# Designing a minibinder against an anti-sigma factor antagonist

An aspartate sits in the middle of this site, on a target helix that also carries two glutamates one turn further along. Beside this acidic stretch lies something quite different: a greasy patch of isoleucine and leucine, with a glycine in a nearby loop. A binder has to satisfy both.

The target is an anti-sigma factor antagonist from Flammeovirgaceae. Proteins of this family help control transcription by binding anti-sigma factors. Everything said here about structure or binding comes from computation, and none of it has been measured.

Target sequence: MSKVEVIQCDEGEFHVIKINGEVDAASSLEIDEVLEQVSKLFRNILVDCTGLTYISSAGIGVFTSRIDEWEEKGTSLVFFGMASNVETVFRILGLDQLLSIVTTIDEAKDLINGLQENS

Starting binder, 65 residues: SRRRRRLLRLFSFFVRRFPEVLPLYRRKRNGGGGEEEEEEVEILEMALDFLMFMMAFFARRLARA

Modelled complex:
């Protein structure tokens, strides 16, 4: 039924959300439910995009519509592992200036740890 | 308030992004009907629709703040 699979796990102090498959208007509701639950954890989040093959504007919207909430809660969220076609869409939208997007999980962890060191 | 300032920043971000995308869309739409250009036009149309949606979304939250 769903074109998307969402896997959650902990990696040390980080909560990891792995998205596999295609995020369209219908499957984005599943992502939105996960993000709602995860926001209540008050933990830093890594979004593993290595299995993400397609994302629609609705899918991008479930993330961007929550940026003010994450900033208010002090939650850091970093995307990693995007395919070049997905990353290009984010760049056209200018979202690389608004969201944290890196290549590897180690880079994502380093980015968040650097923010915590300065707080 | 800090929340109002965050919402204004987000609203302004999307507002300012719109005029950067619109000229690209106009050039590709007017430039031809090839399959590659049609695909680029569809991506740029999606981008404009997305930006308009996000502007409205954050404007509504800003009005409530």
């Amino acid at each position: 039924m769903s074109k998307v699979e969402v896997i959650q796990c902990d990696e040390g102090e980080f909560h990891v959300i792995k998205i596999n498959g295609e995020v369209d208007a219908a499957s984005s509701l599943e992502i939105d439910e996960v993000l709602e639950q995860v926001s209540k954890l008050f933990r830093n989040i890594l979004v593993d995009c290595t299995g993400l093959t397609y994302i629609s504007s609705a899918g991008i919207g479930v993330f961007t519509s929550r940026i003010d909430e994450w900033e208010e809660k002090g939650t850091s969220l970093v995307f990693f592992g995007m395919a070049s076609n997905v990353e290009t869409v984010f760049r056209i939208l200018g979202l690389d200036q608004l969201l944290s997007i890196v290549t590897t999980i180690d880079e994502a962890k380093d980015l968040i740890n650097g923010l915590q060191e300065n707080s | 308030s800090r929340r109002r300032r965050r919402l204004l920043r987000l609203f302004s971000f999307f507002v300012r992004r719109f005029p950067e995308v619109l000229p690209l869309y106009r050039r590709k739409r007017n430039g031809g009907g090839g399959e590659e250009e049609e695909e680029e036009v569809e991506i740029l149309e999606m981008a404009l629709d997305f930006l308009m949606f996000m502007m409205a979304f954050f404007a509504r939250r800003l009005a409530r703040a």

The aspartate is Asp68, and the glutamates are Glu71 and Glu72. The binder meets them with two helices. On its first helix, Arg9 forms a salt bridge with the target's Glu71, Leu10 rests on Ile67, Asp68 and Leu98, and Arg17 hydrogen-bonds to the target backbone at Arg91, Ile92 and Leu93. On its second helix, Phe50 sits among the target's Ser57, Ile60, Thr64 and Leu93, while Arg61 pairs with Asp68. Each candidate below changes the parent sequence, meaning the best design so far.

## Lysine in place of Arg9, tyrosine in place of Phe50

With lysine in place of Arg9 and tyrosine in place of Phe50, the affinity of the binder for the target is predicted to fall sharply. The parent sequence stays as it was.

Arg9 had its salt bridge with the target's Glu71, and Phe50 its pocket of Ser57, Ile60, Thr64 and Leu93. For the candidate, the model finds no placement it trusts, so the new contacts can't be read. Lysine keeps the positive charge, whereas tyrosine brings a polar hydroxyl to a partly greasy pocket, which may be part of the trouble. The two substitutions came together, so neither can be blamed alone.

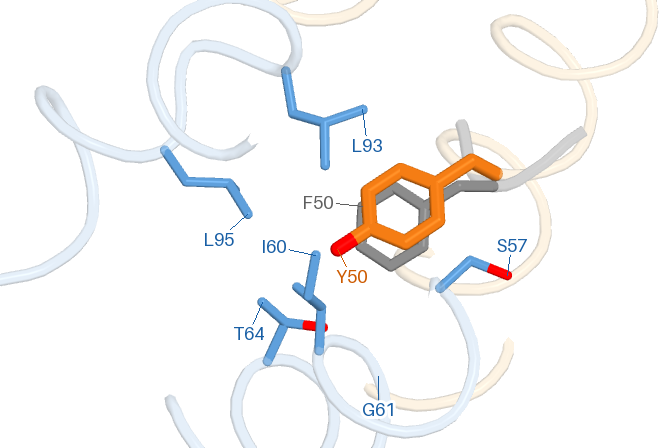
Tyrosine in place of Phe50, laid onto the earlier design's pose, with the old side chain in gray, the new one in orange and the target's Ser57, Ile60, Thr64 and Leu93 among the residues in blue. Only one of the repeated predictions is pictured each time, with dashes for its possible hydrogen bonds; some don't hold up in repeat predictions, and the text doesn't count them.

## Tyrosine in place of Phe13, valine in place of Arg17

Once the variant with tyrosine in place of Phe13 and valine in place of Arg17 is adopted, the binder is predicted to bind the target more loosely. It is not carried forward.

Both positions are on the first helix, facing the target's loop. Tyr13 keeps Phe13's contacts with Gly94, Gln97 and Leu98, and adds a hydrogen bond to the backbone of Gly94. Val17 loses all of Arg17's hydrogen bonds to the target backbone and has only a faint touch on Leu93 and Gly94. The binder's Ile43 gains contact with Ile92, evidently not enough to compensate. Valine's side chain cannot hydrogen-bond, so the loss at position 17 is the likelier cause.

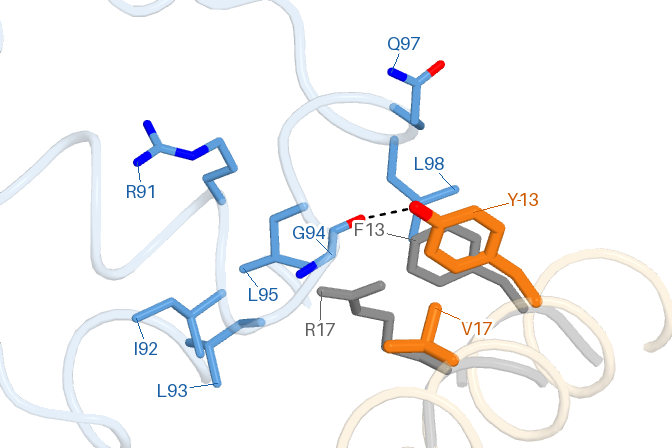
Tyrosine in place of Phe13 and valine in place of Arg17, near the target's Arg91, Ile92, Leu93, Gly94, Gln97 and Leu98.

## Arginine in place of Leu10, isoleucine in place of Phe57, leucine in place of Phe58

Provided arginine in place of Leu10, isoleucine in place of Phe57 and leucine in place of Phe58 are all present, the binder's hold on the target is predicted to loosen badly. The parent sequence is kept.

In the parent, Leu10 covers the target's Ile67, Asp68 and Leu98, Phe57 lies on Ser65, and Phe58 lies on Asp68. No reliable arrangement emerges for the candidate. Arg10 could in principle suit Asp68, but it would also set a charge against nonpolar Ile67 and Leu98, a plausible cost. With three changes at once, that remains a guess.

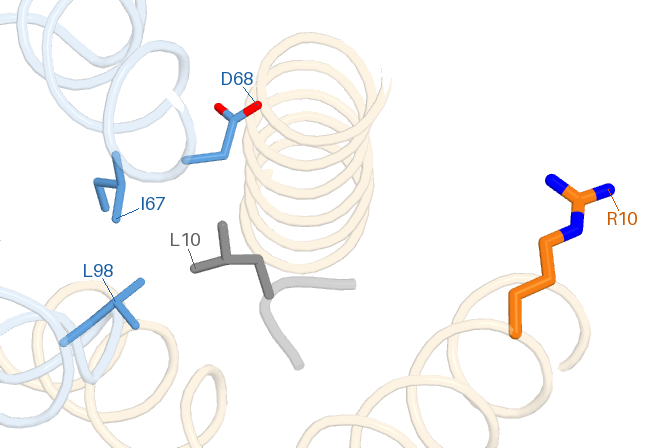
Arginine in place of Leu10, laid onto the earlier design's pose, near the target's Ile67, Asp68 and Leu98.

## Methionine in place of Phe57, lysine in place of Arg61

The variant with methionine in place of Phe57 and lysine in place of Arg61 was built from the parent sequence. Toward the target, it is predicted to be by far the weaker binder, and it is dropped.

Both residues are near the end of the second helix. Phe57 rested on the target's Ser65, and Met57 only grazes it. Arg61 had both a hydrogen bond to the backbone of Ser65 and a salt bridge with Asp68, and Lys61 keeps only the hydrogen bond. Losing a charge pair while contact thins next door probably hurts, though the pair of edits doesn't show which matters more.

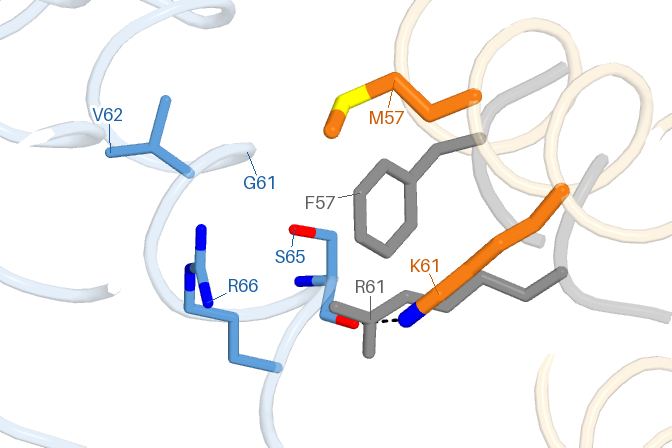
Lysine in place of Arg61 and methionine in place of Phe57, with the old binder laid onto the new pose, near the target's Gly61, Val62, Ser65 and Arg66.

## Asparagine in place of Arg3, leucine in place of Ala47, asparagine in place of Arg61

With asparagine in place of Arg3, leucine in place of Ala47 and asparagine in place of Arg61, the binder's affinity for the target is predicted to drop a long way. The parent sequence stands.

Arg3 and Ala47 have only marginal contacts, the first with the target's Glu72 and the second with Ile92 and Leu93. Arg61 does much more, holding Ser65's backbone and Asp68. The model can't place this candidate with confidence. Asparagine is uncharged and cannot form a salt bridge with Asp68, which may contribute, but the larger Leu47 can't be ruled out.

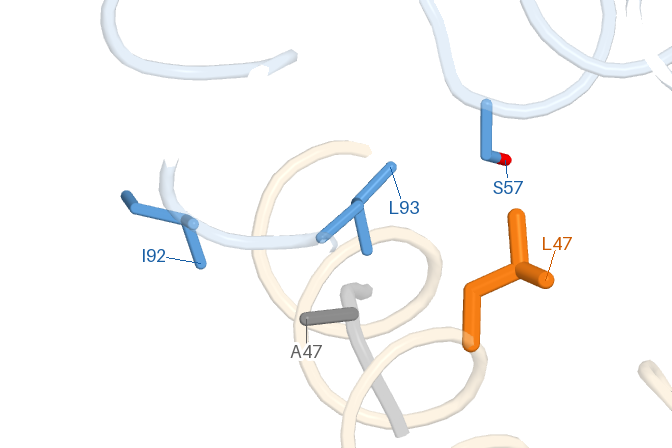
Leucine in place of Ala47, near the target's Ser57, Ile92 and Leu93.

## Asparagine in place of Arg6, histidine in place of Met54, leucine in place of Phe57

Once asparagine in place of Arg6, histidine in place of Met54 and leucine in place of Phe57 are adopted, the binder is predicted to bind the target much more loosely. The parent sequence is unchanged.

Arg6 lies against the target's Glu71, Met54 against Thr64 and Phe57 against Ser65. The prediction offers no dependable pose in which to see their replacements. Asn6 removes a positive charge beside an acidic residue, one likely cost among three changes that can't be separated.

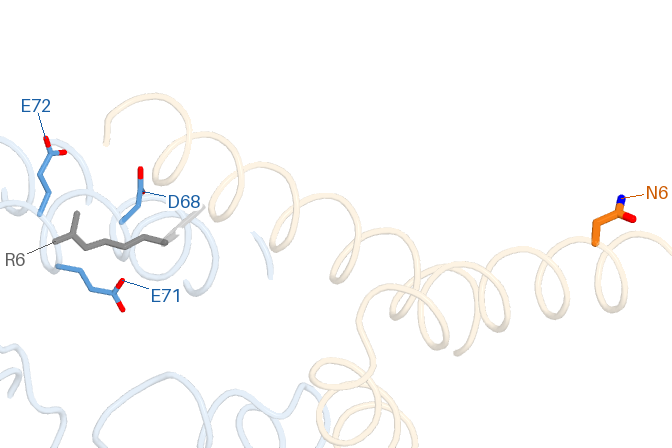
Asparagine in place of Arg6, laid onto the earlier design's pose, near the target's Asp68, Glu71 and Glu72.

## Tyrosine in place of Arg17, arginine in place of Met54

Provided tyrosine in place of Arg17 and arginine in place of Met54 are present, the binder's hold on the target is expected to weaken greatly. Neither is carried forward.

Arg17 reaches the target backbone at three residues and also covers Leu93 and Gly94. Met54 rests on Thr64. Again the modelled complex is too uncertain to show what the new side chains do. Tyrosine has a single hydroxyl, so it probably can't replace arginine's several hydrogen bonds. Arg54 may do harm of its own.

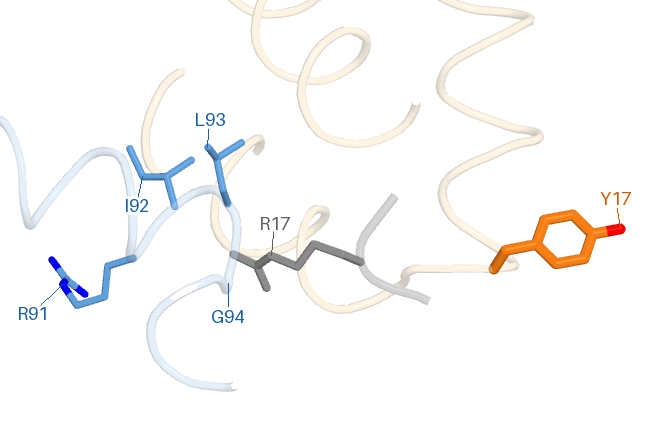
Tyrosine in place of Arg17, laid onto the earlier design's pose, near the target's Arg91, Ile92, Leu93 and Gly94.

## Isoleucine in place of Val41, lysine in place of Arg61

The variant with isoleucine in place of Val41 and lysine in place of Arg61 was built from the parent sequence. Toward the target, it is predicted to be the stronger binder, and it becomes the new parent.

Position 41, at the start of the second helix, has no steady contact with the target before or after. Lys61 gives up the hydrogen bond to Ser65's backbone but keeps the salt bridge with Asp68 and lies against that residue. The binder's Arg6 now touches Asp68 too. Lysine's positive charge suits the aspartate, which may be why the swap is tolerated here. Whether Ile41 helps indirectly, the contacts don't say.

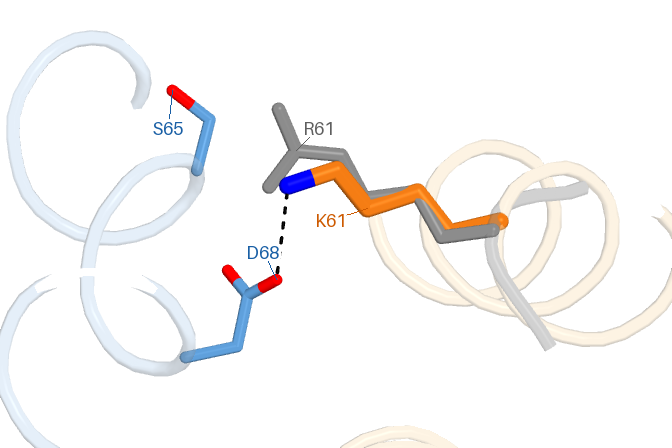
Lysine in place of Arg61, near the target's Ser65 and Asp68.

## Histidine in place of Phe18, lysine in place of Arg29

With histidine in place of Phe18 and lysine in place of Arg29, the affinity of the binder for the target is predicted to fall steeply. The parent sequence remains.

Neither Phe18 nor Arg29 has a steady contact with the target, and the candidate yields no pose worth trusting. The contacts therefore don't explain the result.

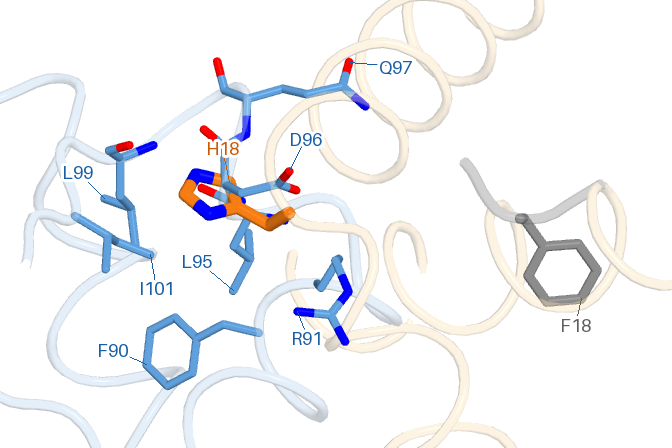
Histidine in place of Phe18, laid onto the earlier design's pose, near target residues including Phe90, Arg91, Leu95 and Gln97.

## Alanine in place of Pro19, methionine in place of Glu40, leucine in place of Ile43

Once alanine in place of Pro19, methionine in place of Glu40 and leucine in place of Ile43 are adopted, the binder is predicted to bind the target more tightly. All three enter the parent sequence.

Positions 19 and 40 make no steady contact with the target in either version. Ile43 only brushed the target's Ile92, and Leu43 settles against it, a nonpolar match that may help. There are losses too: Arg17's hydrogen bond to the backbone of Arg91, and Phe50's contact with Leu95. The gain belongs to the three edits jointly.

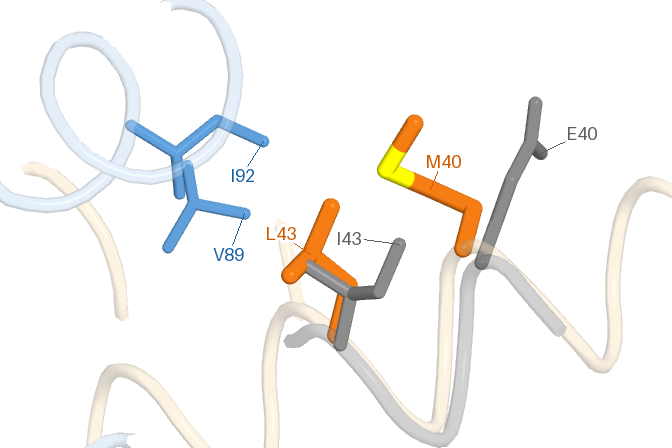
Leucine in place of Ile43 and methionine in place of Glu40, near the target's Val89 and Ile92.

## Phenylalanine in place of Ala47, asparagine in place of Phe50

Provided phenylalanine in place of Ala47 and asparagine in place of Phe50 are present, the binder's hold on the target is predicted to loosen severely. The parent sequence is retained.

Phe47 gains ground, covering the target's Val89, Ile92 and Leu93, and the binder's Leu51 now reaches Leu93. Asn50, however, keeps only Ser57, with a hydrogen bond to its backbone, and loses Ile60, Thr64 and Leu93. Leu43 also leaves Ile92. A small polar side chain is likely a poor substitute for Phe50's broad nonpolar contact, though Phe47 may have disturbed the fit as well.

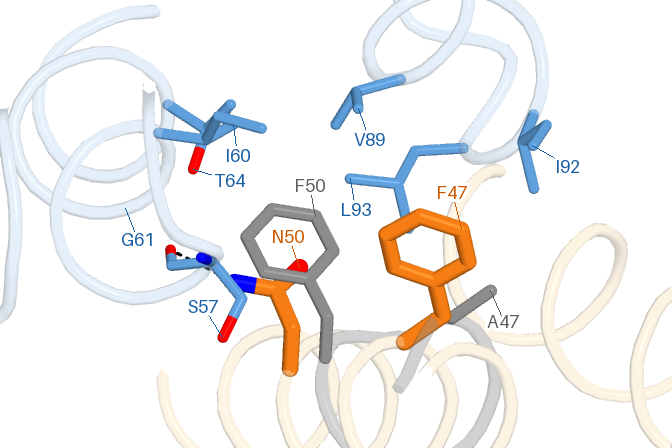
Asparagine in place of Phe50 and phenylalanine in place of Ala47, near the target's Ser57, Ile60, Thr64, Val89, Ile92 and Leu93.

## Phenylalanine in place of Arg6, phenylalanine in place of Val21

The variant with phenylalanine in place of both Arg6 and Val21 was built from the parent sequence. Toward the target, it is predicted to be the weaker binder, and it goes no further.

Arg6 touched the target's Asp68, Glu71 and Glu72 and formed a salt bridge with Glu71. Phe6 touches Ile67, Asp68 and Glu71 without any charge pairing, and Arg9 loses its own salt bridge with Glu71. Several contacts improve: Phe21 rests on Ile92, Arg3 pairs with Asp68, Arg17 bonds to Leu93's backbone and Phe50 meets Leu95. The lost charge pairing at Glu71 seems to outweigh them.

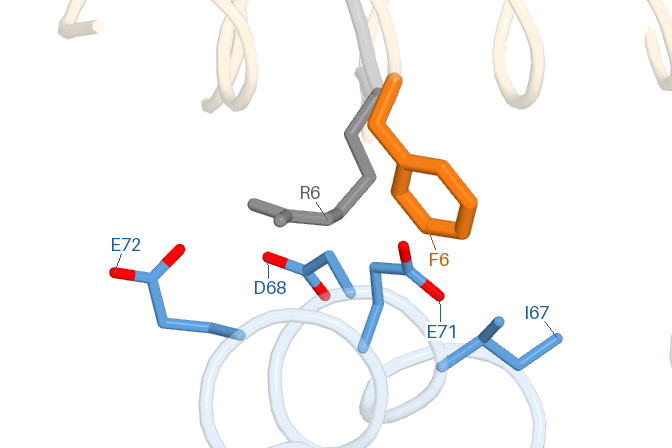
Phenylalanine in place of Arg6, near the target's Ile67, Asp68, Glu71 and Glu72.

## Methionine in place of Leu10, tyrosine in place of Arg17, isoleucine in place of Ala47

With methionine in place of Leu10, tyrosine in place of Arg17 and isoleucine in place of Ala47, the binder's affinity for the target is predicted to collapse. The parent sequence holds its place.

Here the binder is modelled in a different pose, and none of the three new residues keeps a steady contact with the target. Leu10's cover over Ile67, Asp68 and Leu98 is gone, as is Arg17's hydrogen bond to the backbone of Ile92. Which substitution upsets the arrangement can't be told.

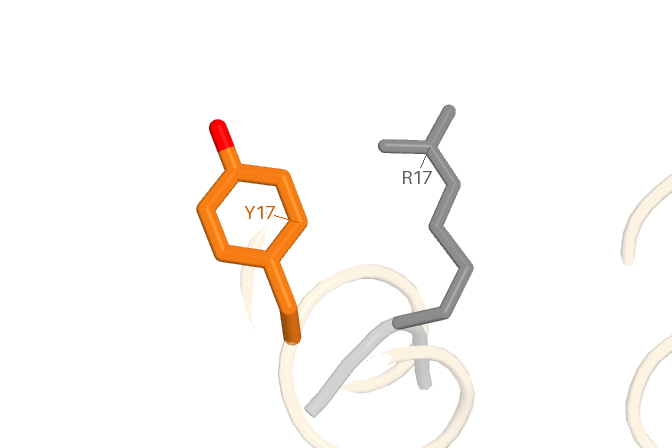
Tyrosine in place of Arg17, with the old binder laid onto the new pose and no target residue close enough to be drawn.

## Asparagine in place of Arg16, glutamate in place of Phe57, leucine in place of Phe58

Once asparagine in place of Arg16, glutamate in place of Phe57 and leucine in place of Phe58 are adopted, the binder is predicted to bind the target about as before. The parent sequence is kept.

Asn16 loses a faint touch on the target's Gln97, and Leu58 loses Phe58's contacts with Ser65 and Asp68. Glu57 still lies on Ser65 and adds a hydrogen bond to it, as a polar side chain can. Elsewhere, Arg3 gains a salt bridge with Asp68, and Lys61 trades its packing on Asp68 for a hydrogen bond to Ser65's backbone. Gains and losses appear to cancel.

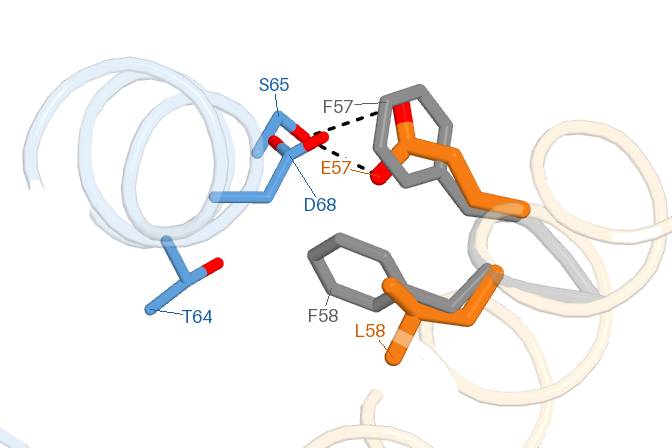
Glutamate in place of Phe57 and leucine in place of Phe58, near the target's Thr64, Ser65 and Asp68.

## Tyrosine in place of Arg17, lysine in place of Arg29, arginine in place of Phe58

Provided tyrosine in place of Arg17, lysine in place of Arg29 and arginine in place of Phe58 are present, the binder's hold on the target is predicted to slacken dramatically. The parent sequence is untouched.

Arg17 held Ile92's backbone and covered Leu93 and Gly94, Phe58 lay on Ser65 and Asp68, and Arg29 made no steady contact. The model gives no clear picture of the replacements. Losing arginine's hydrogen-bonding capacity at position 17 is again a reasonable suspect, but not an isolated one.

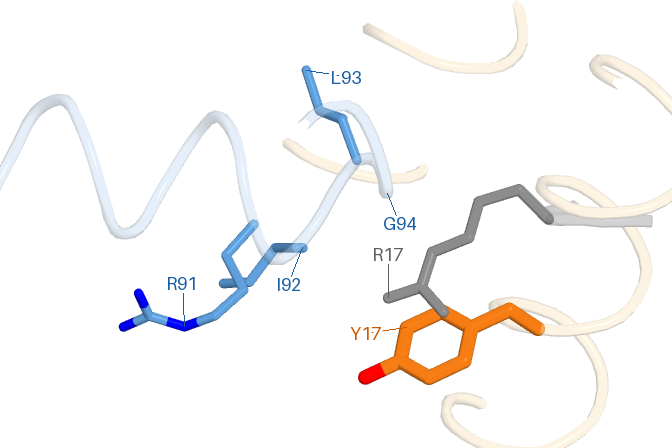
Tyrosine in place of Arg17, laid onto the earlier design's pose, near the target's Arg91, Ile92, Leu93 and Gly94.

## Phenylalanine in place of Leu7, leucine in place of Val21

The variant with phenylalanine in place of Leu7 and leucine in place of Val21 was built from the parent sequence. Toward the target, it is predicted to be neither stronger nor weaker, so the parent sequence stays.

Phe7 rests on the target's Asp68 just as Leu7 did, and Leu21 brushes Ile92 just as Val21 did. Both swaps exchange one nonpolar side chain for another, which fits the flat result.

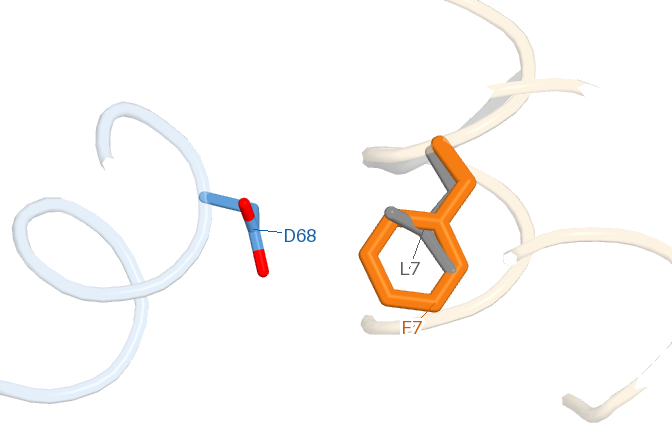
Phenylalanine in place of Leu7, near the target's Asp68.

## The final design

The best design is the starting binder with five substitutions: isoleucine in place of Val41, lysine in place of Arg61, alanine in place of Pro19, methionine in place of Glu40 and leucine in place of Ile43. It is predicted to bind far better than the start, and its modelled interface is a confident one.

Final binder: SRRRRRLLRLFSFFVRRFAEVLPLYRRKRNGGGGEEEEEMIELLEMALDFLMFMMAFFARKLARA

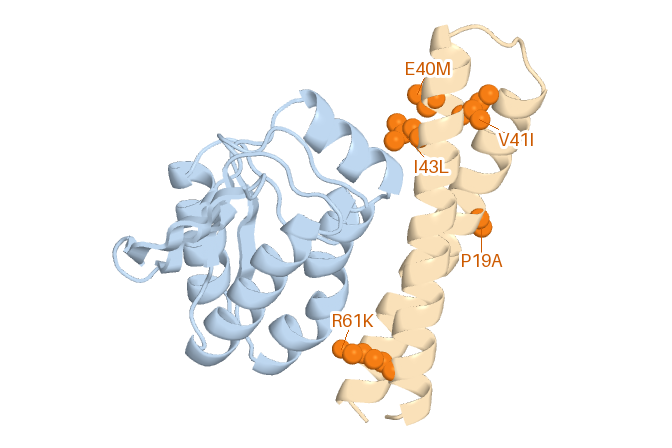
The whole final complex, with the target in pale blue, the binder in pale orange and the side chains that differ from the start as orange spheres.

## What this target wants from a binder

The predictions favor positive charge facing the acidic helix. Arg6 and Arg9 pair with the target's Glu71, and uncharged replacements at position 6 fare worse each time, always alongside other edits. Position 61 wants a positive charge for Asp68: lysine is part of an improvement once and of a failure once, while asparagine appears only in a failure.

They also favor arginine at position 17, where it hydrogen-bonds to the target backbone around Ile92. Valine and tyrosine both appear only in weaker candidates, though never alone.

The greasy patch calls for nonpolar side chains. Phe50 is best left as it is, since both polar replacements come with large losses. Leu10 and Met54 also look worth keeping, and Leu43 is a promising partner for Ile92. Position 47 seems best kept small, as every larger side chain tried there accompanies a steep drop, again in company.

Some positions look more forgiving. Leu7 accepts phenylalanine, and Phe57 and Phe58 can change together to glutamate and leucine at no predicted cost, although other changes there belong to failed candidates. Above all, the predictions advise against giving up the charge pairs at Glu71 and Asp68, or putting polar groups where Phe50 sits. Contacts aren't the whole story, either: changing Phe18 and Arg29, which barely meet the target, is predicted to be very costly for reasons the model doesn't reveal.